# Side-chain substitutions in a minibinder against a Rap1a immunity protein domain

The target is a Rap1a immunity protein domain-containing protein, or possibly one domain of it: MMIKKAMLIGAIGLLGAQEAQANFYTGNQLFAWGESLMRVRENRIMGSDISDANMYYGYVSGVYDLGSGVLFCASNQLNLNQISDVVYQYLKQNPKRRAENASDLAVDALSEAFPCKK

The starting design is a minibinder of 69 residues: SEIEELEEKLEELKDEVYMRIEENGDDFGTSELSIVYHAIIAALSMAQNGSVDPSTLKSLIEKIEKALQ

Structure prediction before any mutation:
Amino acid sequence: MMIKKAMLIGAIGLLGAQEAQANFYTGNQLFAWGESLMRVRENRIMGSDISDANMYYGYVSGVYDLGSGVLFCASNQLNLNQISDVVYQYLKQNPKRRAENASDLAVDALSEAFPCKK
Amino acid sequence: SEIEELEEKLEELKDEVYMRIEENGDDFGTSELSIVYHAIIAALSMAQNGSVDPSTLKSLIEKIEKALQ
Repeated sequence: MMIKKAMLIGAIGLLGAQEAQANFYTGNQLFAWGESLMRVRENRIMGSDISDANMYYGYVSGVYDLGSGVLFCASNQLNLNQISDVVYQYLKQNPKRRAENASDLAVDALSEAFPCKK
Repeated sequence: SEIEELEEKLEELKDEVYMRIEENGDDFGTSELSIVYHAIIAALSMAQNGSVDPSTLKSLIEKIEKALQ
């Protein structure tokens, strides 16, 4: 019966909600990528550290470009390493928050370091 | 609701950028499209979590759209 197959499609609404949540990174994932970056910088590369460090840079660049001038206000002369270090240190100093969404943590780190003026 | 409409817009942008990344053969690291993709994911996460109000989310979407022009 076609409705029986449409009843499975009814679970699509649940899949949509799960898919949205499954697409989001946590602070644990962002911190793990940041740890890979630290190992690359220290010439202690292991496993997938190079690609994971690139994920860290890409994510932080994305959040920075998104939020700059809206959620936080940093100088145009900051480089990617400075921005990456701000987010990494925040994650390192706040282990209790790492289960939260990576976006919230990255934005909080950047907005604390670079608040927008009046 | 206004938030749900903005989330739908972000989902459309996400799918478009994902397809362009695959067409280009880019990885999801530091390519320009992958950086925009991560920005879209971050905006969606904030919208779903209630971390930004609709007017702020609208501003973020405008920045994403400008980056894709």

The site is mostly helical. It runs along the target helix from Asn54 to Gly67, continues into the loop carrying Val70 and Leu71, and takes in Phe24 and a patch formed by Asn101, Ser103, Asp104 and Val107. The binder meets it with its second helix, the loops on either side and part of its third helix.

All structures and binding outcomes here are computed predictions, with no laboratory measurement behind them. Each candidate is made by substitution in the running best, initially the starting design, and is compared with it.

## Ala42Trp and Met46Tyr

With Ala42Trp and Met46Tyr, computed binding goes down sharply. In the starting binder's second helix, Ala42 lies just within reach of target Tyr59, Val63, Leu66 and Ser103, while Met46 rests against Leu71 and Val107. The candidate cannot be placed reliably on the target. Two aromatic rings probably overfill this space, though their effects cannot be separated.

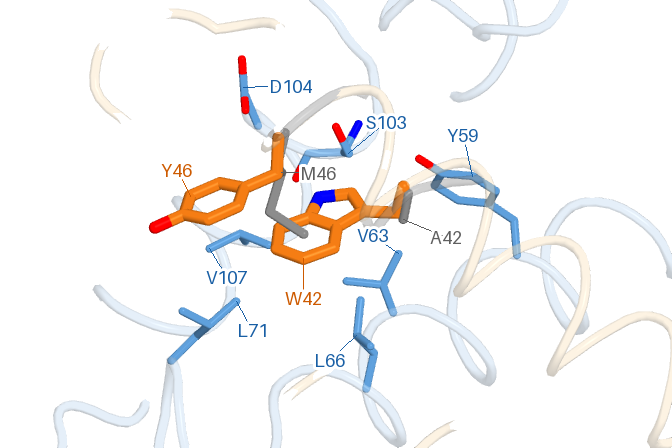
Ala42Trp and Met46Tyr overlaid on the earlier pose near target Tyr59, Leu66 and Val107, with old side chains gray, new ones orange and target residues blue. The close-ups each come from a single predicted structure, whose polar contacts are dashed; the description keeps to bonds found in a majority of the models.

## Gly29Asn and Thr30Asn

The loop substitutions Gly29Asn and Thr30Asn bring a large predicted loss. Binder Gly29 only grazes the target, whereas Asn29 hydrogen-bonds to target Ser51 and leans on Met55. However, Asn30 gives up the contacts Thr30 makes with target Asn54 and Tyr57. That lost packing, or the loss of glycine's backbone freedom, may outweigh the new hydrogen bond.

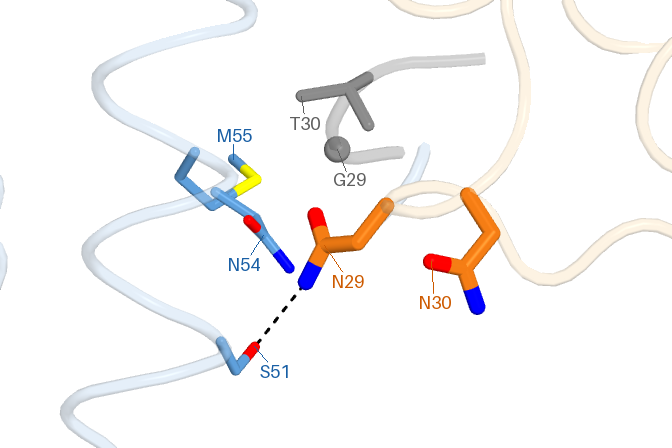
Gly29Asn and Thr30Asn near target Ser51, Asn54 and Met55, with the old binder overlaid on the new pose.

## Phe28Ile

The Phe28Ile candidate is predicted to bind more weakly. In the binder loop, the phenyl ring lies against target Met55, which isoleucine hardly reaches, and binder Thr30 also loses its contact with target Tyr57. Aromatic rings pair well with methionine, and a shorter, branched side chain may support the loop less well.

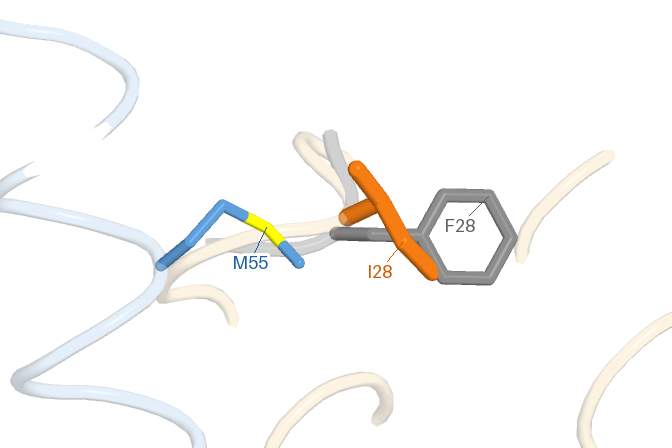
Phe28Ile beside target Met55.

## Lys14Glu and Gln48Glu

With Lys14Glu and Gln48Glu, computed binding goes up. Position 14, in the first helix, trades a glancing contact with target Asn23 for one with Gln21. Position 48, in the second helix, sits against target Phe24 before and after. The contacts do not explain the gain; a more negative binder surface may help, but neither substitution is tested alone. Both are carried forward in the new running best.

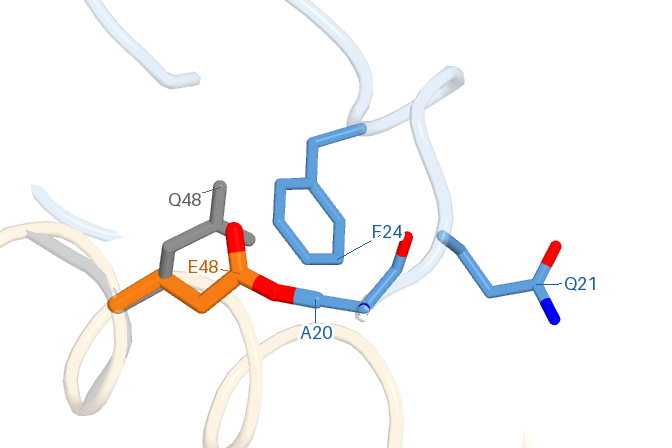
Gln48Glu near target Ala20, Gln21 and Phe24, with the old binder overlaid on the new pose.

## His38Gln

His38Gln makes the modelled interaction much weaker. From the second helix, histidine covers target Gly58 and Tyr59, while glutamine keeps only Tyr59. Binder Thr30 also parts from target Tyr57, and binder Ala43 from target Leu66. Glycine leaves an exposed patch on a helix, which a flat ring plausibly covers better than a flexible amide side chain.

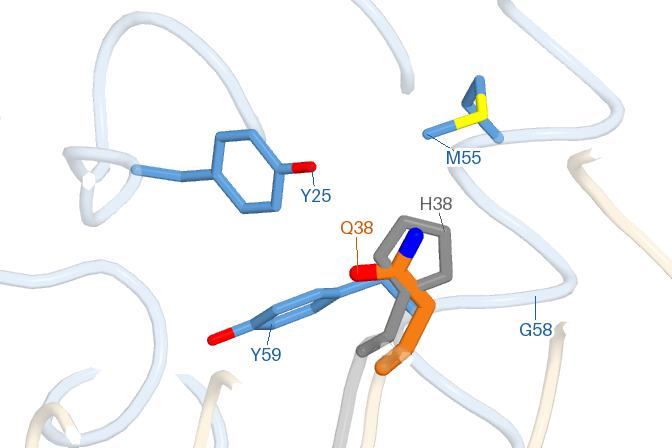
His38Gln with target Tyr25, Met55, Gly58 and Tyr59.

## Ile41Leu and Ala42Arg

When Ile41Leu is paired with Ala42Arg, the modelled interface deteriorates severely. In the running best, Ile41 touches target Phe24, and Ala42 faces the largely nonpolar surface around target Val63 and Leu66. No dependable binding arrangement emerges for the candidate. Burying a long, charged arginine is a likely difficulty, although the changed branching at position 41 may contribute.

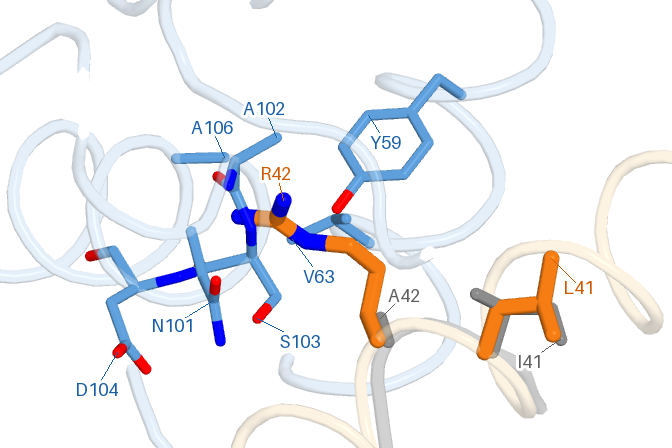
Ile41Leu and Ala42Arg superimposed on the earlier pose, near target Tyr59, Val63 and Ser103.

## Leu60Glu

Leu60Glu produces a large predicted loss. This third-helix leucine nestles among target Leu66, Val70 and Leu71, and with glutamate the binder's position becomes uncertain. A carboxylate would have to shed water without finding a polar partner among those side chains, which probably accounts for the result.

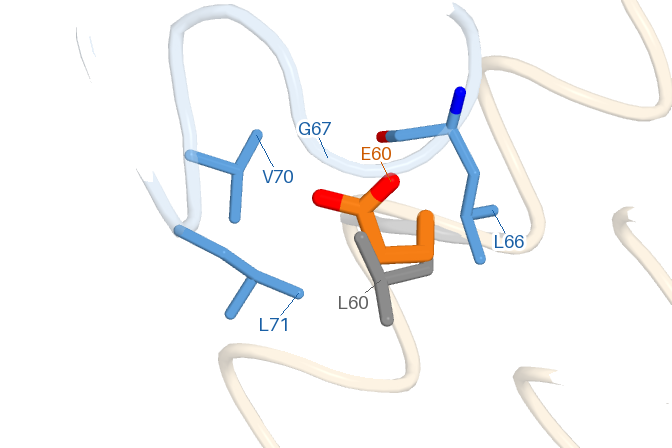
Leu60Glu superimposed on the earlier pose, facing target Leu66, Val70 and Leu71.

## Ile35Gln and Lys63Gln

The candidate carrying Ile35Gln and Lys63Gln is predicted to bind far more weakly. Binder Ile35 normally rests on target Ser61. Binder Lys63 lies along target Leu66 and hydrogen-bonds to the backbone of Asp65, Leu66 and Ser68, where exposed carbonyls at a helix end should suit its positive charge. The candidate has no trustworthy placement, and either substitution could be responsible.

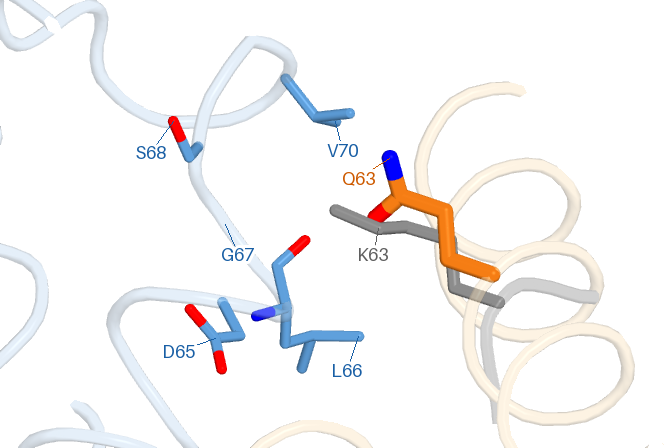
Lys63Gln with target Asp65, Leu66 and Ser68.

## Phe28Tyr and Ile41Val

Computed binding goes down steeply with Phe28Tyr and Ile41Val. In the running best, Phe28 now only skims target Met55, while Ile41 contacts target Phe24. The new complex is too uncertain to show whether the added hydroxyl or the shortened side chain matters more. Even chemically conservative substitutions can be costly.

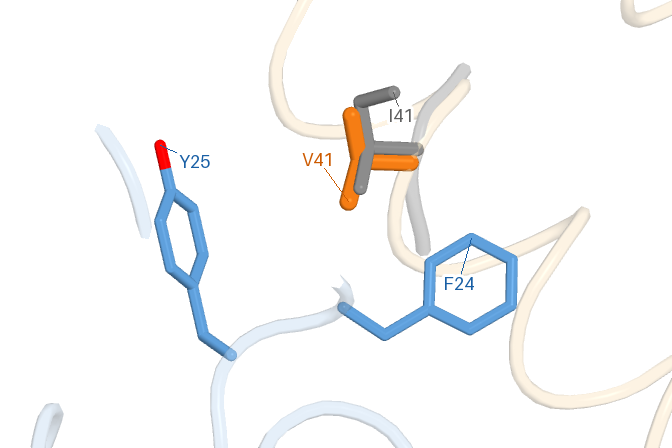
Ile41Val overlaid on the earlier pose, beside target Phe24 and Tyr25.

## Ile35Leu

With Ile35Leu, the modelled interaction gets much weaker. The side chain's contact moves from target Ser61 to Gly58. Binder His38 picks up target Tyr25, but binder Thr30 and Ser59 lose target Tyr57 and Val70, respectively. Since leucine and isoleucine are the same size, branching seems to influence how the whole binder sits.

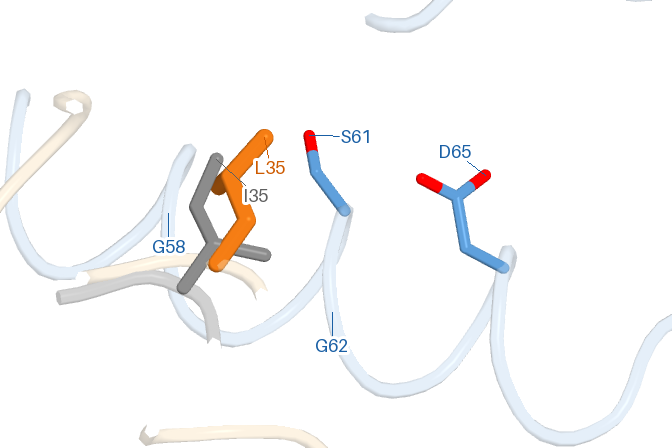
Ile35Leu with target Gly58, Ser61, Gly62 and Asp65.

## Glu8Arg and Ala42Tyr

Glu8Arg and Ala42Tyr together give a large predicted loss. Binder Glu8, in the first helix, has no lasting contact with the target, whereas Ala42 points toward target Tyr59, Val63, Leu66 and Ser103. The candidate finds no well-defined position. Crowding at 42 would fit the tryptophan and arginine results too, though each comes with a second substitution.

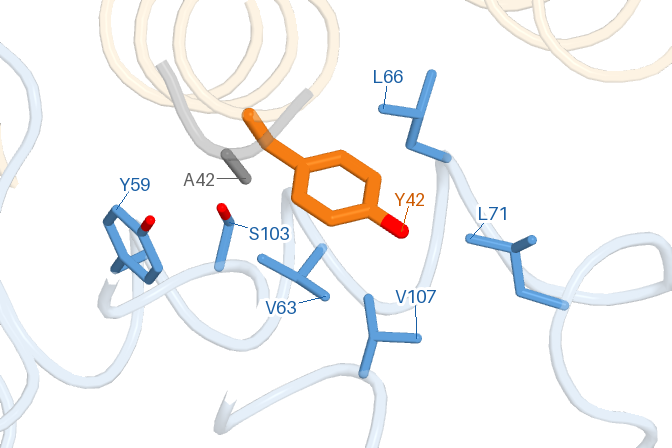
Ala42Tyr among target Tyr59, Val63, Leu66 and Ser103.

## Glu11Gln

Glu11Gln leaves computed binding essentially unchanged. The first-helix glutamate brushes target Ala20, and glutamine adds equally faint contacts with Lys5 and Gln21. Such peripheral encounters appear to contribute little, and the running best keeps Glu11.

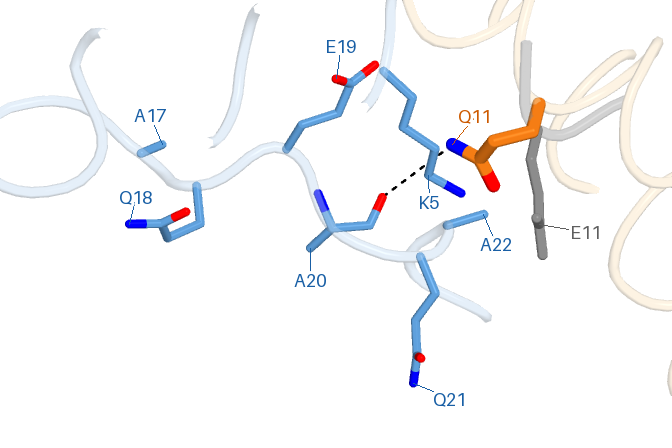
Glu11Gln near target Lys5, Ala20 and Gln21.

## Asn49Ser and Leu60Ala

The modelled interface deteriorates greatly with Asn49Ser and Leu60Ala. Beforehand, binder Asn49 hydrogen-bonds to target Asp104, and Leu60 fills the space between target Leu66, Val70 and Leu71. The candidate's contacts cannot be assigned reliably. Serine may fall short of the aspartate, alanine may leave a hydrophobic gap, or both.

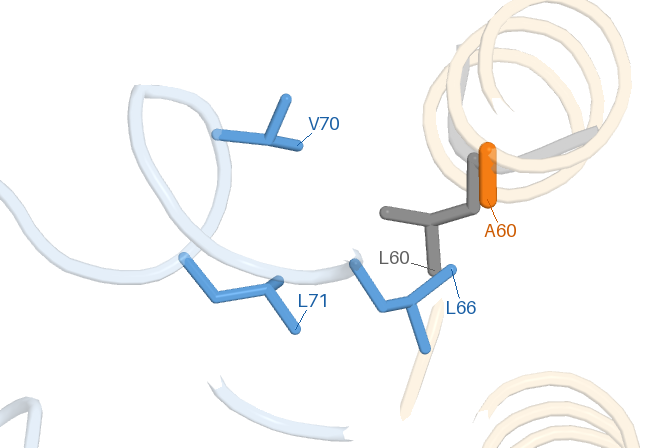
Leu60Ala placed on the earlier pose, with target Leu66, Val70 and Leu71.

## Met46Leu

The Met46Leu candidate is predicted to bind more tightly. Methionine reaches from the second helix to target Leu71 and Val107; leucine gives up Leu71, keeps Val107 and settles against Ser103 and Asp104. It remains hydrophobic but is more compact and has fewer rotatable bonds, so it may fit this patch with less loss of freedom. Leu46 joins Glu14 and Glu48 in the running best.

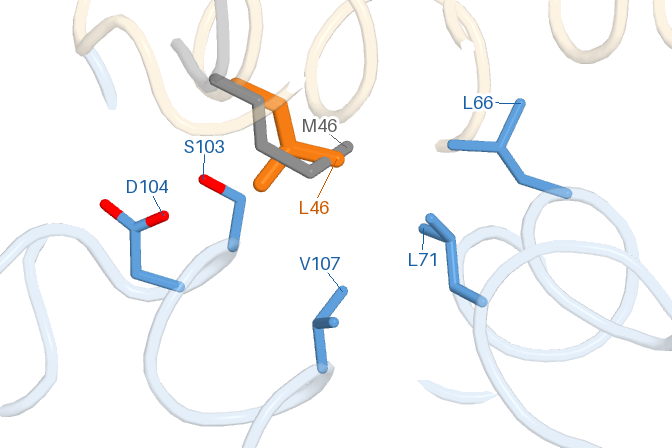
Met46Leu with target Leu71, Ser103, Asp104 and Val107.

## Glu8Ala and Asp15Ser

With Glu8Ala and Asp15Ser, the modelled interaction stays about as strong. Neither first-helix position holds a steady contact with the target, before or after. Binder His38 loses a contact with target Met55, at no evident net cost. These two charges seem dispensable, but the substitutions are not kept.

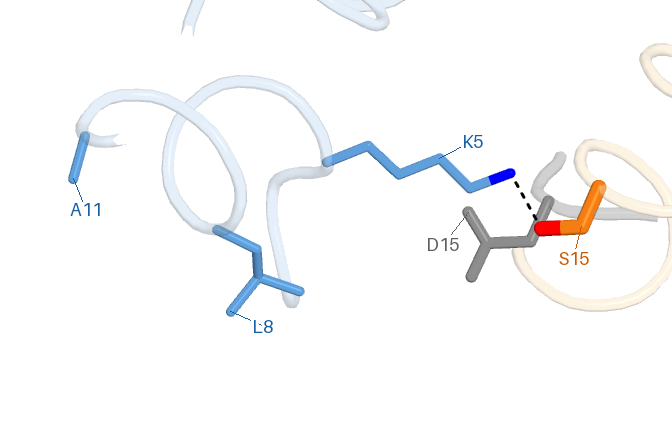
Asp15Ser with target Lys5, Leu8 and Ala11.

## Glu11Ile

Glu11Ile yields no clear predicted gain or loss. Neither side chain engages the target persistently, and binder His38 again slips away from target Met55. Position 11 accepts charged, neutral polar and hydrophobic residues alike, as expected outside the main interface. The running best is unchanged.

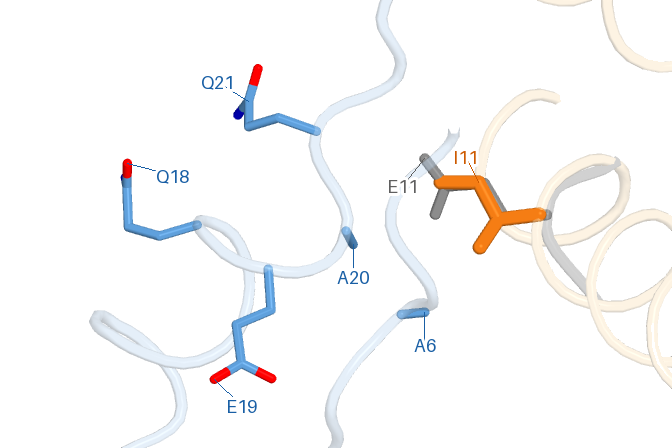
Glu11Ile near target Gln18, Glu19, Ala20 and Gln21.

## Ala43Arg and Asn49Asp

Ala43Arg combined with Asn49Asp sends computed binding far down. Binder Ala43 sits against target Leu66, and Asn49 hydrogen-bonds to target Asp104. No convincing complex is predicted for the candidate. Both substitutions are plausible causes: arginine brings bulk and charge to a nonpolar contact, and aspartate sets one carboxylate against another.

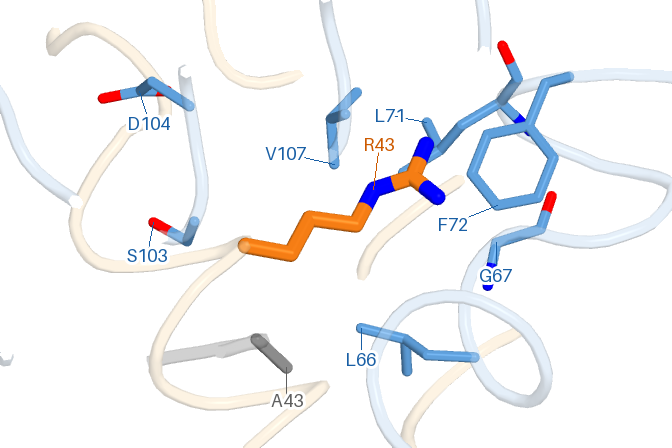
Ala43Arg placed on the earlier pose, near target Leu66, Leu71 and Phe72.

## Leu46Gln and Glu48Asn

The modelled interaction gets weaker with Leu46Gln and Glu48Asn. Binder Gln46 hydrogen-bonds to target Ser103 and Asp104 but loses leucine's contact with Val107, while Asn48 still meets target Phe24. The new hydrogen bonds may not repay the lost hydrophobic packing, although removing the charge at 48 could also matter. Neither substitution is retained.

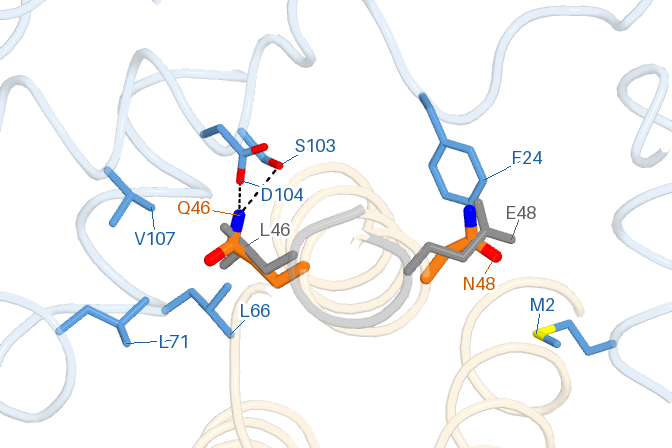
Leu46Gln and Glu48Asn with target Phe24, Ser103, Asp104 and Val107.

## Ser45Val

Ser45Val results in a large predicted loss. This second-helix serine touches target Phe24 and hydrogen-bonds to Asn101 and Ser103; valine touches the same residues without those bonds. Binder Leu46 loses target Ser103 and Asp104, and binder His38 loses target Met55. New contacts from binder Phe28 to target Met55 and binder Ile41 to target Ala22 do not compensate. The small hydroxyl probably both anchors the helix and lets it lie close.

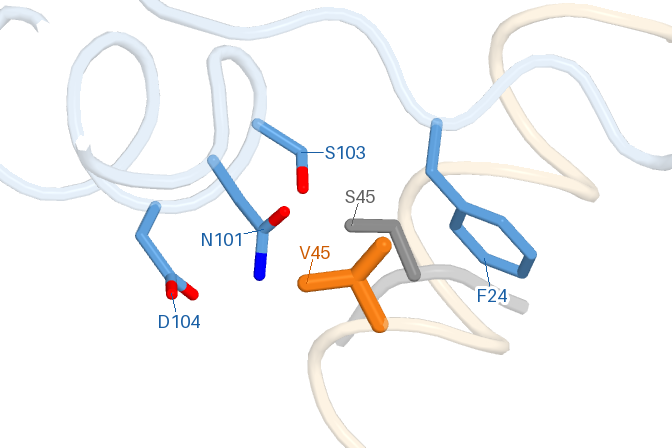
Ser45Val with target Phe24, Asn101, Ser103 and Asp104.

## The final design

The best design carries Lys14Glu, Met46Leu and Gln48Glu, and is predicted to bind far more tightly than the starting design, with a confidently modelled interface.

Its sequence is: SEIEELEEKLEELEDEVYMRIEENGDDFGTSELSIVYHAIIAALSLAENGSVDPSTLKSLIEKIEKALQ

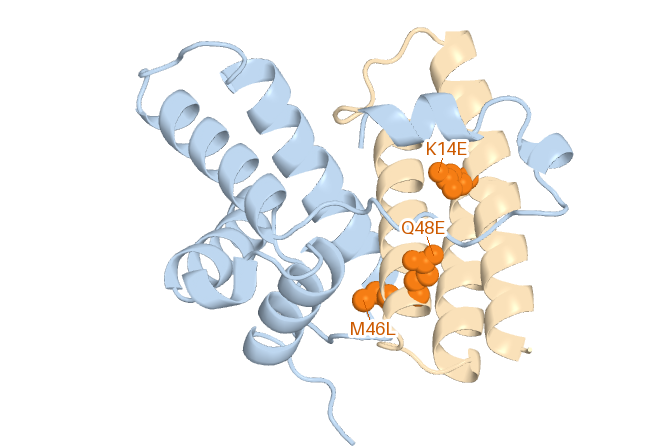
The whole final complex, with the target pale blue, the binder pale orange and the side chains that differ from the start as orange spheres.

## What this target wants from a binder

The predictions favor a closely fitted second helix. Along the target helix, they prefer binder Ile35 against Ser61 and the ring of binder His38 over Gly58 and Tyr59. Binder alanines at 39, 42 and 43 appear to permit a close approach around target Gly62 and Leu66, while binder Ile41, Leu44 and Glu48 gather around target Phe24.

At the target patch from Asn101 to Val107, the favored binder mixes chemistries: a small hydroxyl at 45, leucine at 46, and neutral hydrogen-bond donors at 49 and 51 for target Asp104. On the third helix, hydrophobic Leu60 and Ile64 cover the area around target Leu66, and binder Lys63 reaches the adjacent backbone. The binder loop fares best with Phe28, Gly29 and Thr30. Glutamates at 14 and 48 are favored as a pair, while positions 8, 11 and 15 seem to offer little leverage.

The predictions argue most directly against glutamate at 60, valine at 45, glutamine at 38, leucine at 35 and, less strongly, isoleucine at 28. Paired substitutions also suggest avoiding bulk at 42 and 43 and an acid at 49. An added hydrogen bond is no assurance of a predicted gain when existing packing is lost along with it.